Biochemist: The target is a bacterial phosphopantetheine binding ACP domain-containing protein.

Target sequence: MTQTTYTAANISRIIKNYIIQEFMYDRVATDLTIDTLLIEEGIIDSMGIFRLITFLEEQFGFTIKPEEVVLESFETITAITGLVKTHLT

Starting nanobody, numbered sequentially along the chain: EVQLVESGGGLVQPGGSLRLSCAASGRTVSDLTVGWFRQAPGQEREFVALINGISGITDYSDSAKGRFTISRDNAKNTVYLQMNSLKPEDTGVYFCAAVEVLNIKRIYWGQGTQVTVSS

Predicted starting complex, target first:
Amino acid sequence: MTQTTYTAANISRIIKNYIIQEFMYDRVATDLTIDTLLIEEGIIDSMGIFRLITFLEEQFGFTIKPEEVVLESFETITAITGLVKTHLT
Amino acid sequence: EVQLVESGGGLVQPGGSLRLSCAASGRTVSDLTVGWFRQAPGQEREFVALINGISGITDYSDSAKGRFTISRDNAKNTVYLQMNSLKPEDTGVYFCAAVEVLNIKRIYWGQGTQVTVSS
Repeated sequence: MTQTTYTAANISRIIKNYIIQEFMYDRVATDLTIDTLLIEEGIIDSMGIFRLITFLEEQFGFTIKPEEVVLESFETITAITGLVKTHLT
Repeated sequence: EVQLVESGGGLVQPGGSLRLSCAASGRTVSDLTVGWFRQAPGQEREFVALINGISGITDYSDSAKGRFTISRDNAKNTVYLQMNSLKPEDTGVYFCAAVEVLNIKRIYWGQGTQVTVSS
């Protein structure tokens, strides 16, 4: 069984794991949900936005358009998952 | 609103150096996290380097480490990318981008500057 097919749940899990490892050194994983407001709660800062963009492009093999990088696209794991899905064929 | 203007691109021989500038207006670079990206023809856009304007912390892609240095000059409100030991694979359009450190609403992008490395 290969992991060549991305579902919404798989995408969300990958993104959640990355966020926990890169930005949440002092929190337990159970505090992070797919609807957590990442920027408002201080989980992702300005450098984190660029790191997240780089990760998404490398992990999923697409290029995020400049107009897609708005607060609404990156405020929750749900929103980020939706952005990724629009780019996968 | 924040406007970004890149300059300093050009034609250079392999092994050469260039310094790119990202001049900001509308906000001070000390309030911005600024990053450099590049895109070669037919390729996906690639992250190069970034600097946090408040903390001064930097980050680099694997391809940039050891050859490129991001820095800033607050008096000129400009972020620089010093590129040394340039290779043909560094050819592309280089874009700067910025987000506000303390009030993230959107990313601002420059128009790009062409860098060509060829003999």

Structural biologist: All structures and binding outcomes here are computed predictions, not measurements.

Biochemist: The first step swaps in A97T and V101L, both in the binder's CDR3. Ala97 rests on target Phe50, and Val101 grazes target Ser46. I need a binder at least as good as the starting one. Does this clear that bar?

Structural biologist: No, it is predicted to fall far short. No reliable bound arrangement emerges, so contacts can't say which swap is responsible. The starting design remains the parent, the best so far on which each step builds.

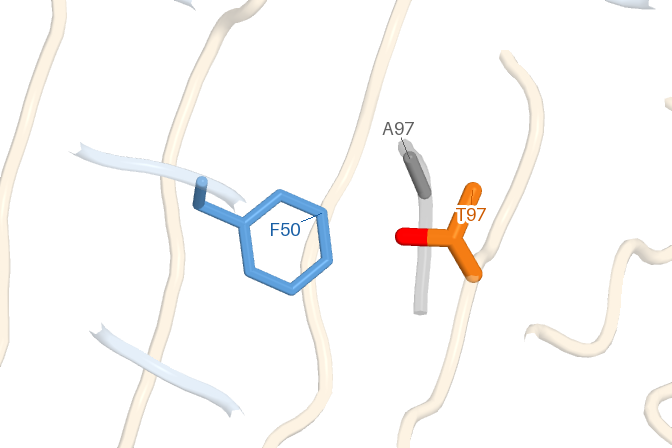
A97T beside target Phe50, with the old side chain gray, the new one orange and target residues blue. These views use one predicted model apiece and draw its polar contacts as dashes; the text counts only contacts that most of the models share.

Biochemist: Next come T33I and T58S. In CDR1, Thr33 hydrogen-bonds to target Ser46 and also touches Met47 and Phe50; CDR2's Thr58 has no lasting contact. Is the effect enhancing, neutral or detrimental?

Structural biologist: Strongly detrimental, by prediction, with no dependable placement on the target. Isoleucine lacks threonine's hydroxyl, so losing that hydrogen bond is a plausible cause, though the swaps aren't separated.

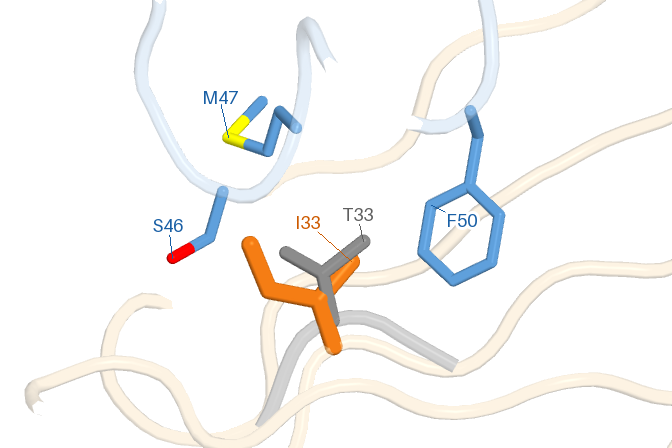
T33I with target Ser46, Met47 and Phe50.

Biochemist: Back in CDR3, Ala97 touches target Phe50 and Arg106 brushes target Val69. Good or bad for binding: A97M with R106Y?

Structural biologist: Good, as modelled, and both swaps enter the parent. Met97 keeps target Phe50 and reaches Ile53, while Tyr106 makes no persistent contact. Binder Phe37, Phe47 and Val99 also gain target Ile53, Phe50 and Ile49, respectively. A longer, flexible side chain may fill space against this hydrophobic helix, although I can't credit Met97 alone.

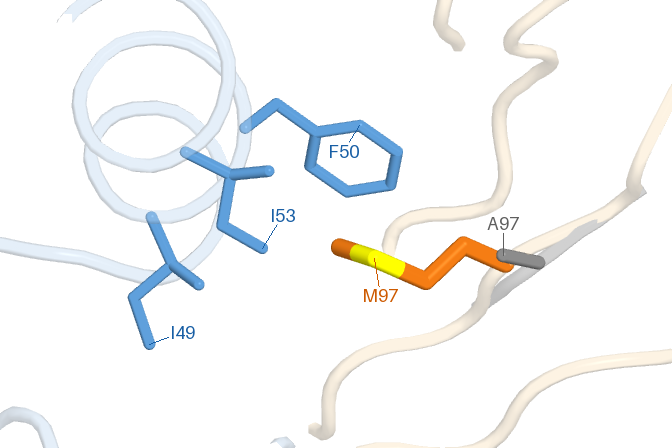
A97M with target Ile49, Phe50 and Ile53.

Biochemist: Leu50 in CDR2 lies against target Met47 and Phe50. How does L50I change affinity?

Structural biologist: It probably lowers it, according to the prediction, so the parent stays. Ile50 keeps both partners, but binder Phe47 loses target Phe50. Branching closer to the backbone may disturb the neighbouring packing.

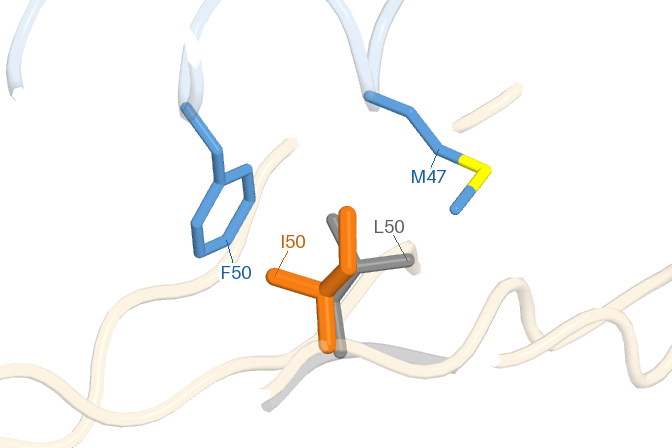
L50I with target Met47 and Phe50.

Biochemist: Now I104T and K105R, in CDR3. Ile104 nestles among target Ile39, Asp45, Ser46 and Ile49, while Lys105 skims target Leu71. Does this variant at least match the parent?

Structural biologist: No, its predicted binding falls short. Arg105 settles against target Leu71, but Thr104 keeps only Asp45 and Ser46. Binder Ile57 also loses target Met47, and binder Ile107 loses target Ile49. The smaller, polar threonine may cover the target's two isoleucines poorly.

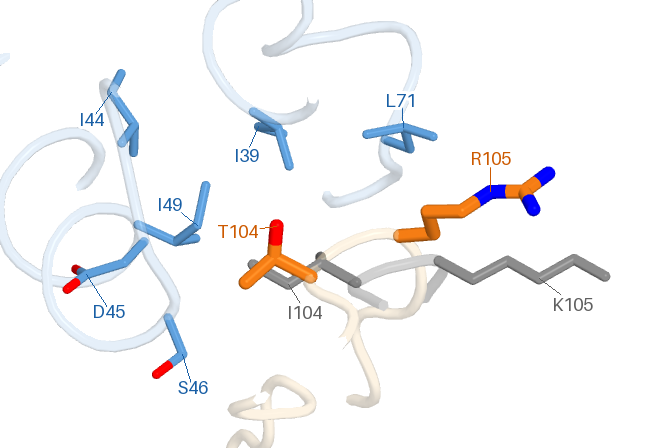
I104T and K105R with target Ile39, Asp45, Ser46, Ile49 and Leu71.

Biochemist: Take G35V with I104Q. Gly35 in CDR1 only just reaches target Phe50, and binder Ile104 covers the patch around target Ile39 and Ile49. How would you classify the effect?

Structural biologist: As severely detrimental in the prediction, with no convincing complex. Valine could crowd target Phe50, or glutamine's amide could suit the hydrophobic patch badly.

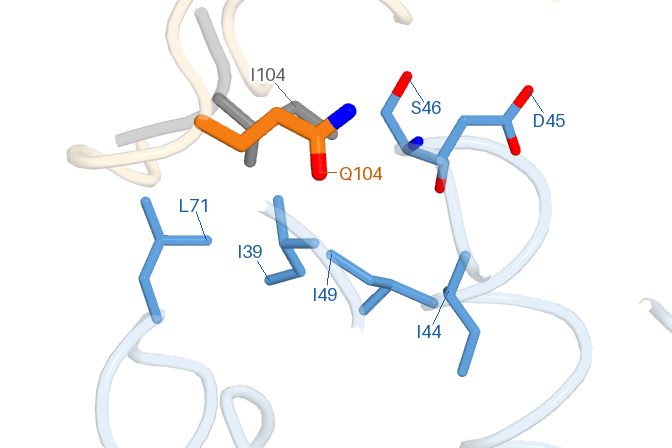
I104Q with target Ile39, Asp45, Ser46 and Ile49.

Biochemist: L50E and I104E replace the binder leucine on target Met47 and Phe50, and the isoleucine beside target Ile39, Asp45, Ser46 and Ile49. Good or bad?

Structural biologist: Very bad for predicted binding, and the binder finds no settled position. Burying carboxylates against hydrophobic residues is probably costly, and Glu104 might also repel target Asp45.

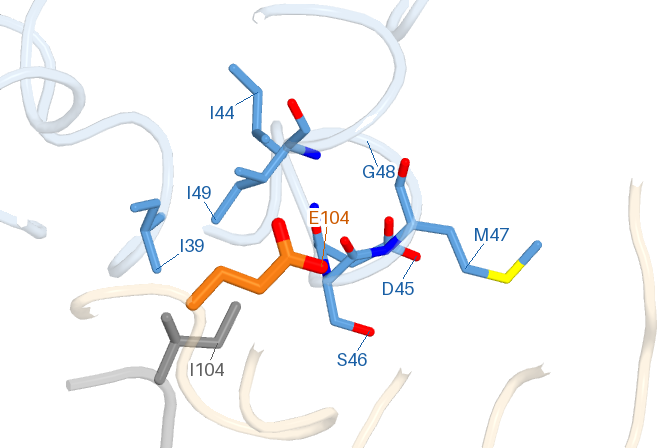
I104E, laid onto the parent's pose, with target Ile39, Asp45, Ser46 and Ile49.

Biochemist: Binder Thr33 hydrogen-bonds to target Ser46, and CDR2's Ile57 leans on target Met47. How does T33I with I57W change affinity?

Structural biologist: It is expected to lower it sharply, and there's no trustworthy structure to inspect. Both variants with Ile33 fare badly, which hints that the hydroxyl matters, but tryptophan's bulk could contribute here.

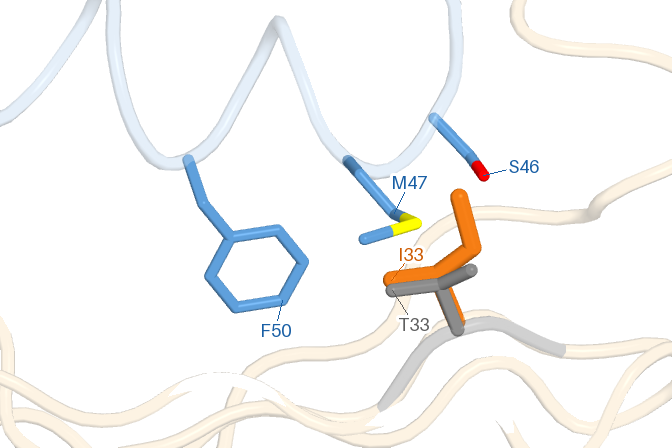
T33I, laid onto the parent's pose, with target Ser46, Met47 and Phe50.

Biochemist: I104A alone shortens the binder side chain touching target Ile39, Asp45, Ser46 and Ile49. Is that at least as good as the parent?

Structural biologist: No, it is predicted to bind less well. Ala104 merely grazes target Ile39 and Leu71, and binder Ile107 loses target Ile49. This single swap suggests that position 104 needs enough side chain to cover the patch.

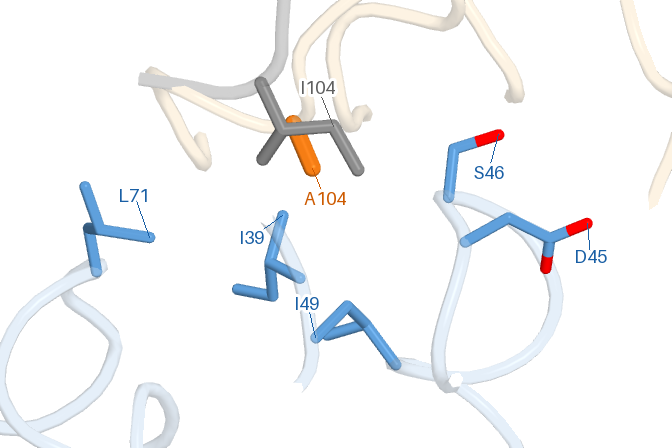
I104A with target Ile39, Asp45, Ser46, Ile49 and Leu71.

Biochemist: Next are G35Y and I57V. Binder Gly35 lightly touches target Phe50, and binder Ile57 sits on target Met47. Enhancing, neutral or detrimental?

Structural biologist: Heavily detrimental, as computed, with no credible docking. Both larger residues tried at binder position 35 accompany this result, so room near target Phe50 may be scarce, though neither is tried alone.

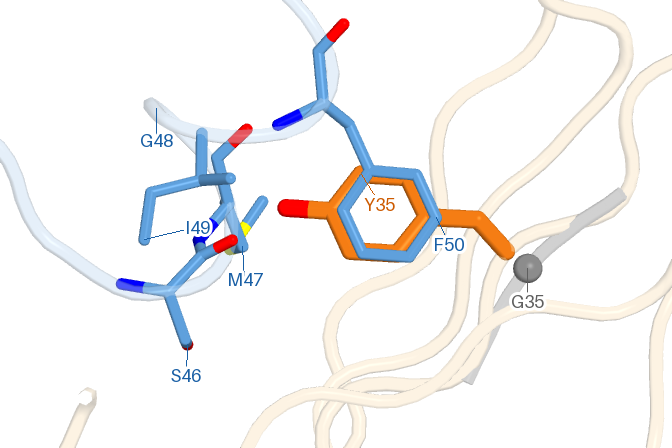
G35Y, laid onto the parent's pose, with target Ser46, Met47, Ile49 and Phe50.

Biochemist: Binder Thr33 bonds to target Ser46, while CDR3's Ile107 contacts target Ile49, Val69 and Phe74. Is T33E with I107L good or bad for binding?

Structural biologist: Very bad, the prediction says, and the bound geometry is uncertain. Glutamate may be too long and too charged for a site beside target Met47 and Phe50. Leucine's share is unknown.

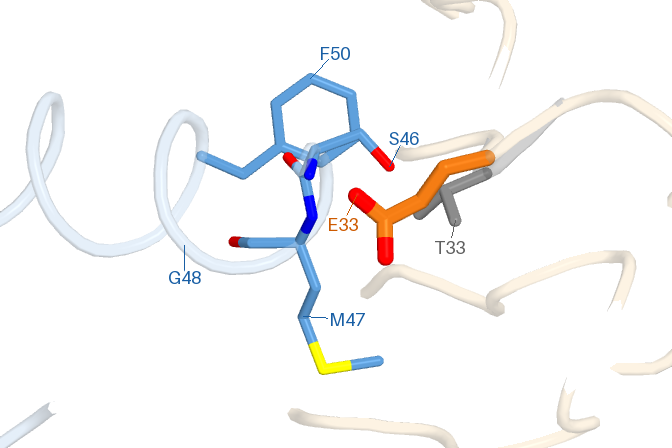
T33E with target Ser46, Met47 and Phe50.

Biochemist: Return to binder Leu50, on target Met47 and Phe50. What does L50W do to affinity?

Structural biologist: Modelled affinity drops a long way. Trp50 still touches both, but binder Thr33 and Ile57 lose target Met47, and binder Phe47 loses target Phe50. The large ring seems to keep its contacts at its neighbours' expense.

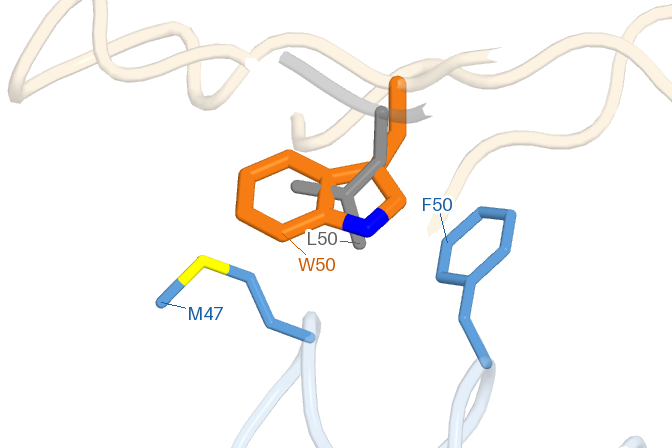
L50W with target Met47 and Phe50.

Biochemist: Now V99L and I104L in CDR3. Val99 touches target Ser46, Ile49 and Phe50; Ile104 touches target Ile39, Asp45, Ser46 and Ile49. Does the pair meet the parent's standard?

Structural biologist: No, it is predicted to miss by a wide margin. Leu99 keeps the same partners, while binder Leu104 and Ile107 each trade target Ile49 for Leu71. Those modest shifts don't explain so large a drop.

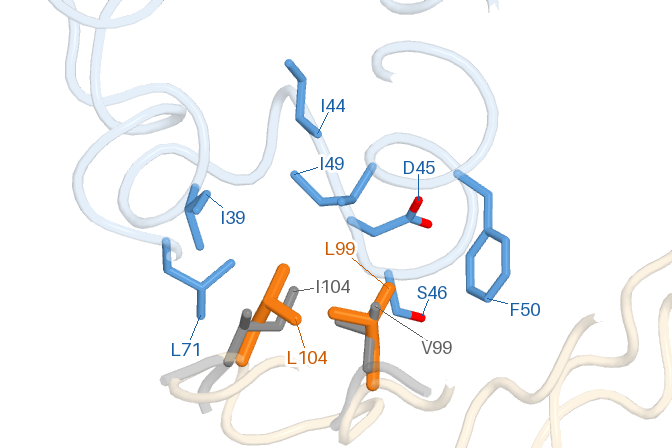
V99L and I104L with target Ile39, Ser46, Ile49, Phe50 and Leu71.

Biochemist: L50M again changes the binder leucine against target Met47 and Phe50. How do you classify it?

Structural biologist: Neutral: predicted binding is about the same, and the parent keeps Leu50. Met50 holds both partners and adds target Arg51, while binder Trp109 loses target Val69. Methionine, similar in size and unbranched near the backbone, probably fits much as leucine does.

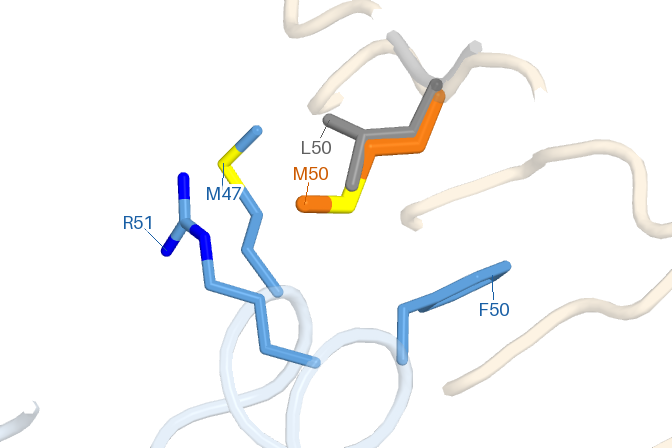
L50M with target Met47, Phe50 and Arg51.

Biochemist: Binder Ile57 meets target Met47, and binder Ile107 meets target Ile49, Val69 and Phe74. Good or bad: I57L with I107P?

Structural biologist: Predicted to be very bad, without a well-defined complex. Proline restricts the backbone and removes its amide hydrogen, which could distort CDR3, but I57L can't be excluded.

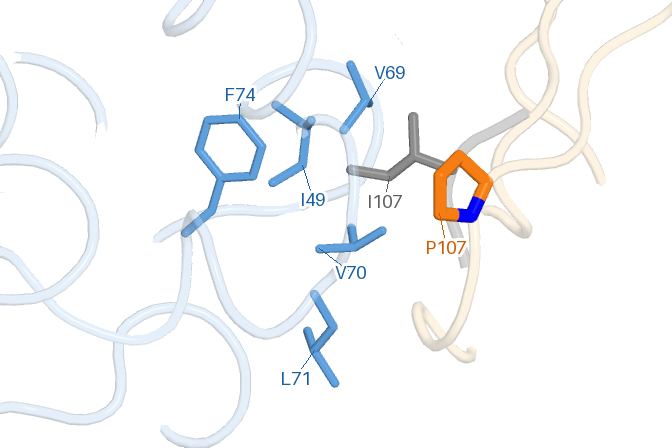
I107P with target Ile49, Val69 and Phe74.

Biochemist: With binder Ile104 still against target Ile39, Asp45, Ser46 and Ile49, how does I104M change affinity?

Structural biologist: It probably raises it, by prediction, and Met104 joins the parent. It keeps target Ile39, Asp45 and Ser46 and touches Leu71 in place of Ile49. Binder Lys105 gains a backbone-to-backbone hydrogen bond with target Leu71, though binder Trp109 loses target Val69. Leu104 reaches the same partners in its variant, so the benefit may lie in how a flexible, unbranched chain lets the loop settle.

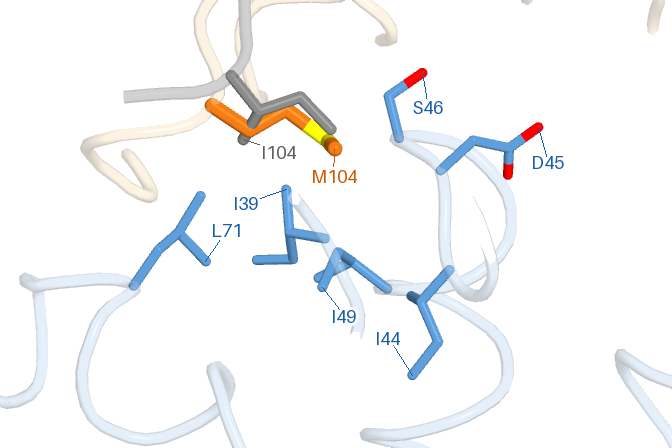
I104M with target Ile39, Asp45, Ser46, Ile49 and Leu71.

Biochemist: Consider L50A with M97I. Binder Leu50 lies on target Met47 and Phe50, and binder Met97 on target Phe50 and Ile53. Does this clear the bar the parent now sets?

Structural biologist: No, computed binding falls short. Ala50 keeps both partners, but Ile97 misses target Ile53 and binder Ile57 loses target Met47. Binder Phe47 and Tyr60 gain backbone hydrogen bonds to target Thr54 and Arg51, respectively, and binder Val99 gains target Phe50. Those gains apparently don't make up for the shorter side chains.

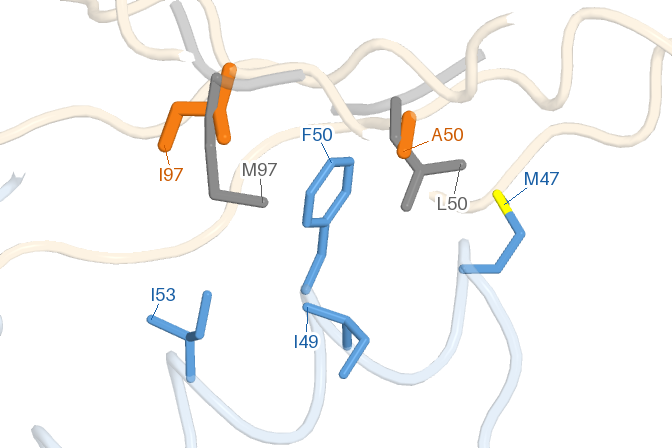
L50A and M97I with target Met47, Phe50 and Ile53.

Biochemist: Next, V101A and I107F. In this parent, Val101 brushes target Ser46, and Ile107 rests on target Leu71 and Phe74. Enhancing, neutral or detrimental?

Structural biologist: Enhancing, as predicted, and both swaps carry forward. Ala101 makes a backbone hydrogen bond to target Ser46, and Phe107 lies across target Ile49, Val69 and Val70. Binder Phe47 gains target Arg51 and a backbone hydrogen bond to Thr54. However, binder Lys105 loses its bond to target Leu71, and binder Glu46 nears the like-charged target Glu58. Alanine may let the loop approach while the ring fills a hydrophobic surface, but their contributions aren't separable.

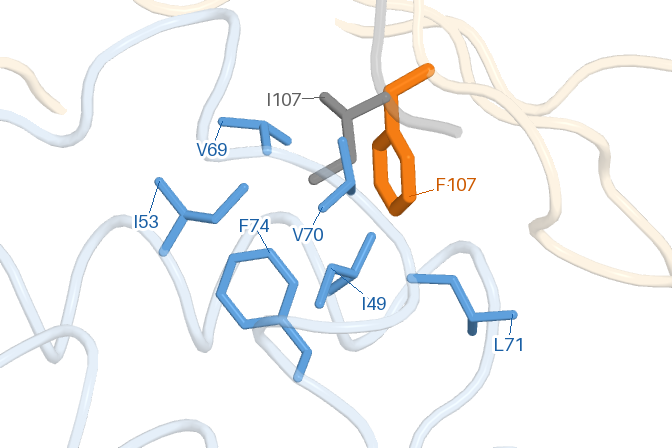
I107F with target Ile49, Val69, Val70, Leu71 and Phe74.

Biochemist: Asp59 in CDR2 forms a salt bridge with target Arg51, and binder Met104 now touches target Ile39, Asp45, Ser46 and Ile49. Good or bad: D59W with M104V?

Structural biologist: Very bad for expected binding, with no reliable placement, so the parent stands. Tryptophan can't form the salt bridge, and valine has less reach than methionine; either could matter.

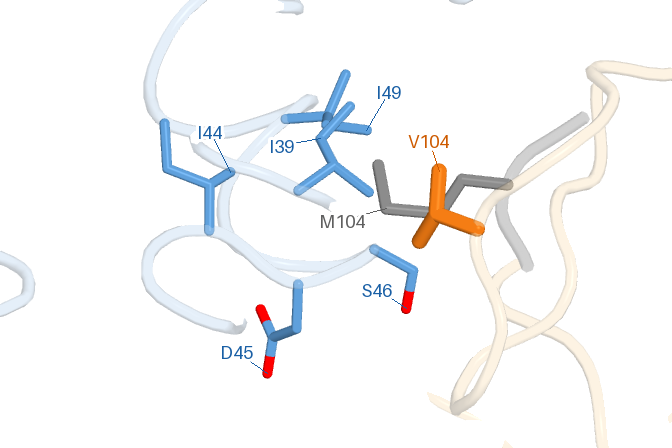
M104V with target Ile39, Asp45, Ser46 and Ile49.

Biochemist: Which design comes out best overall?

Structural biologist: The one carrying A97M, V101A, I104M, R106Y and I107F. It is predicted to bind far better than the start, with a confidently modelled interface.

Final sequence: EVQLVESGGGLVQPGGSLRLSCAASGRTVSDLTVGWFRQAPGQEREFVALINGISGITDYSDSAKGRFTISRDNAKNTVYLQMNSLKPEDTGVYFCMAVEALNMKYFYWGQGTQVTVSS

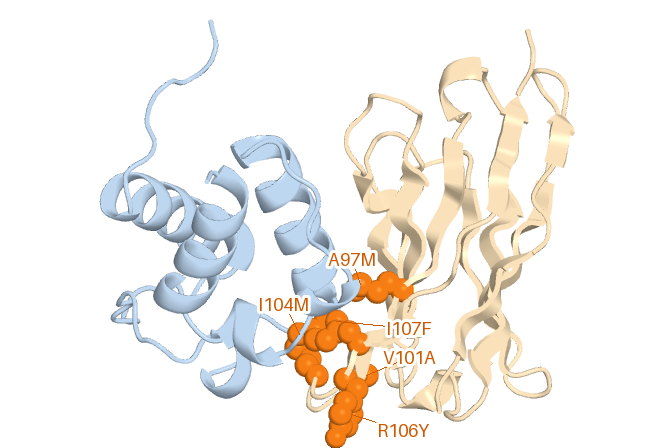
The whole final complex, with the target pale blue, the binder pale orange and side chains that differ from the start as orange spheres.

Biochemist: So what does this target want from a binder?

Structural biologist: The predictions favor fitted hydrophobic cover for the target's helical Met47, Ile49, Phe50 and Ile53. On the binder, Met97 and framework Phe37 meet Phe50 and Ile53, framework Phe47 adds to the cover of Phe50, and Asn52 and Ile57 lie on Met47. Binder position 50 does best with leucine or methionine.

In CDR3, they favor methionine at 104, against target Ile39 and the Asp45 and Ser46 loop; that is the only gain isolated by a single swap. Phenylalanine at 107, over target Ile49, Val69 and Val70, is favored together with alanine at 101, just as Met97 is together with Tyr106.

The best design also retains polar anchors: binder Thr33 hydrogen-bonded to target Ser46, and salt bridges from binder Asp59 to target Arg51 and from binder Arg45 to target Glu57. The first two are only changed in paired swaps, and Arg45 is never varied.

The predictions disfavor isoleucine or tryptophan at binder position 50 and alanine at 104. Less certainly, because the swaps come in pairs, they argue against enlarging Gly35, replacing Thr33, putting charge at 50, polar residues at 104 or proline at 107, and branching near the backbone at 97. Shape appears to matter as much as hydrophobicity, since a side chain can keep its own partners while its neighbours lose theirs.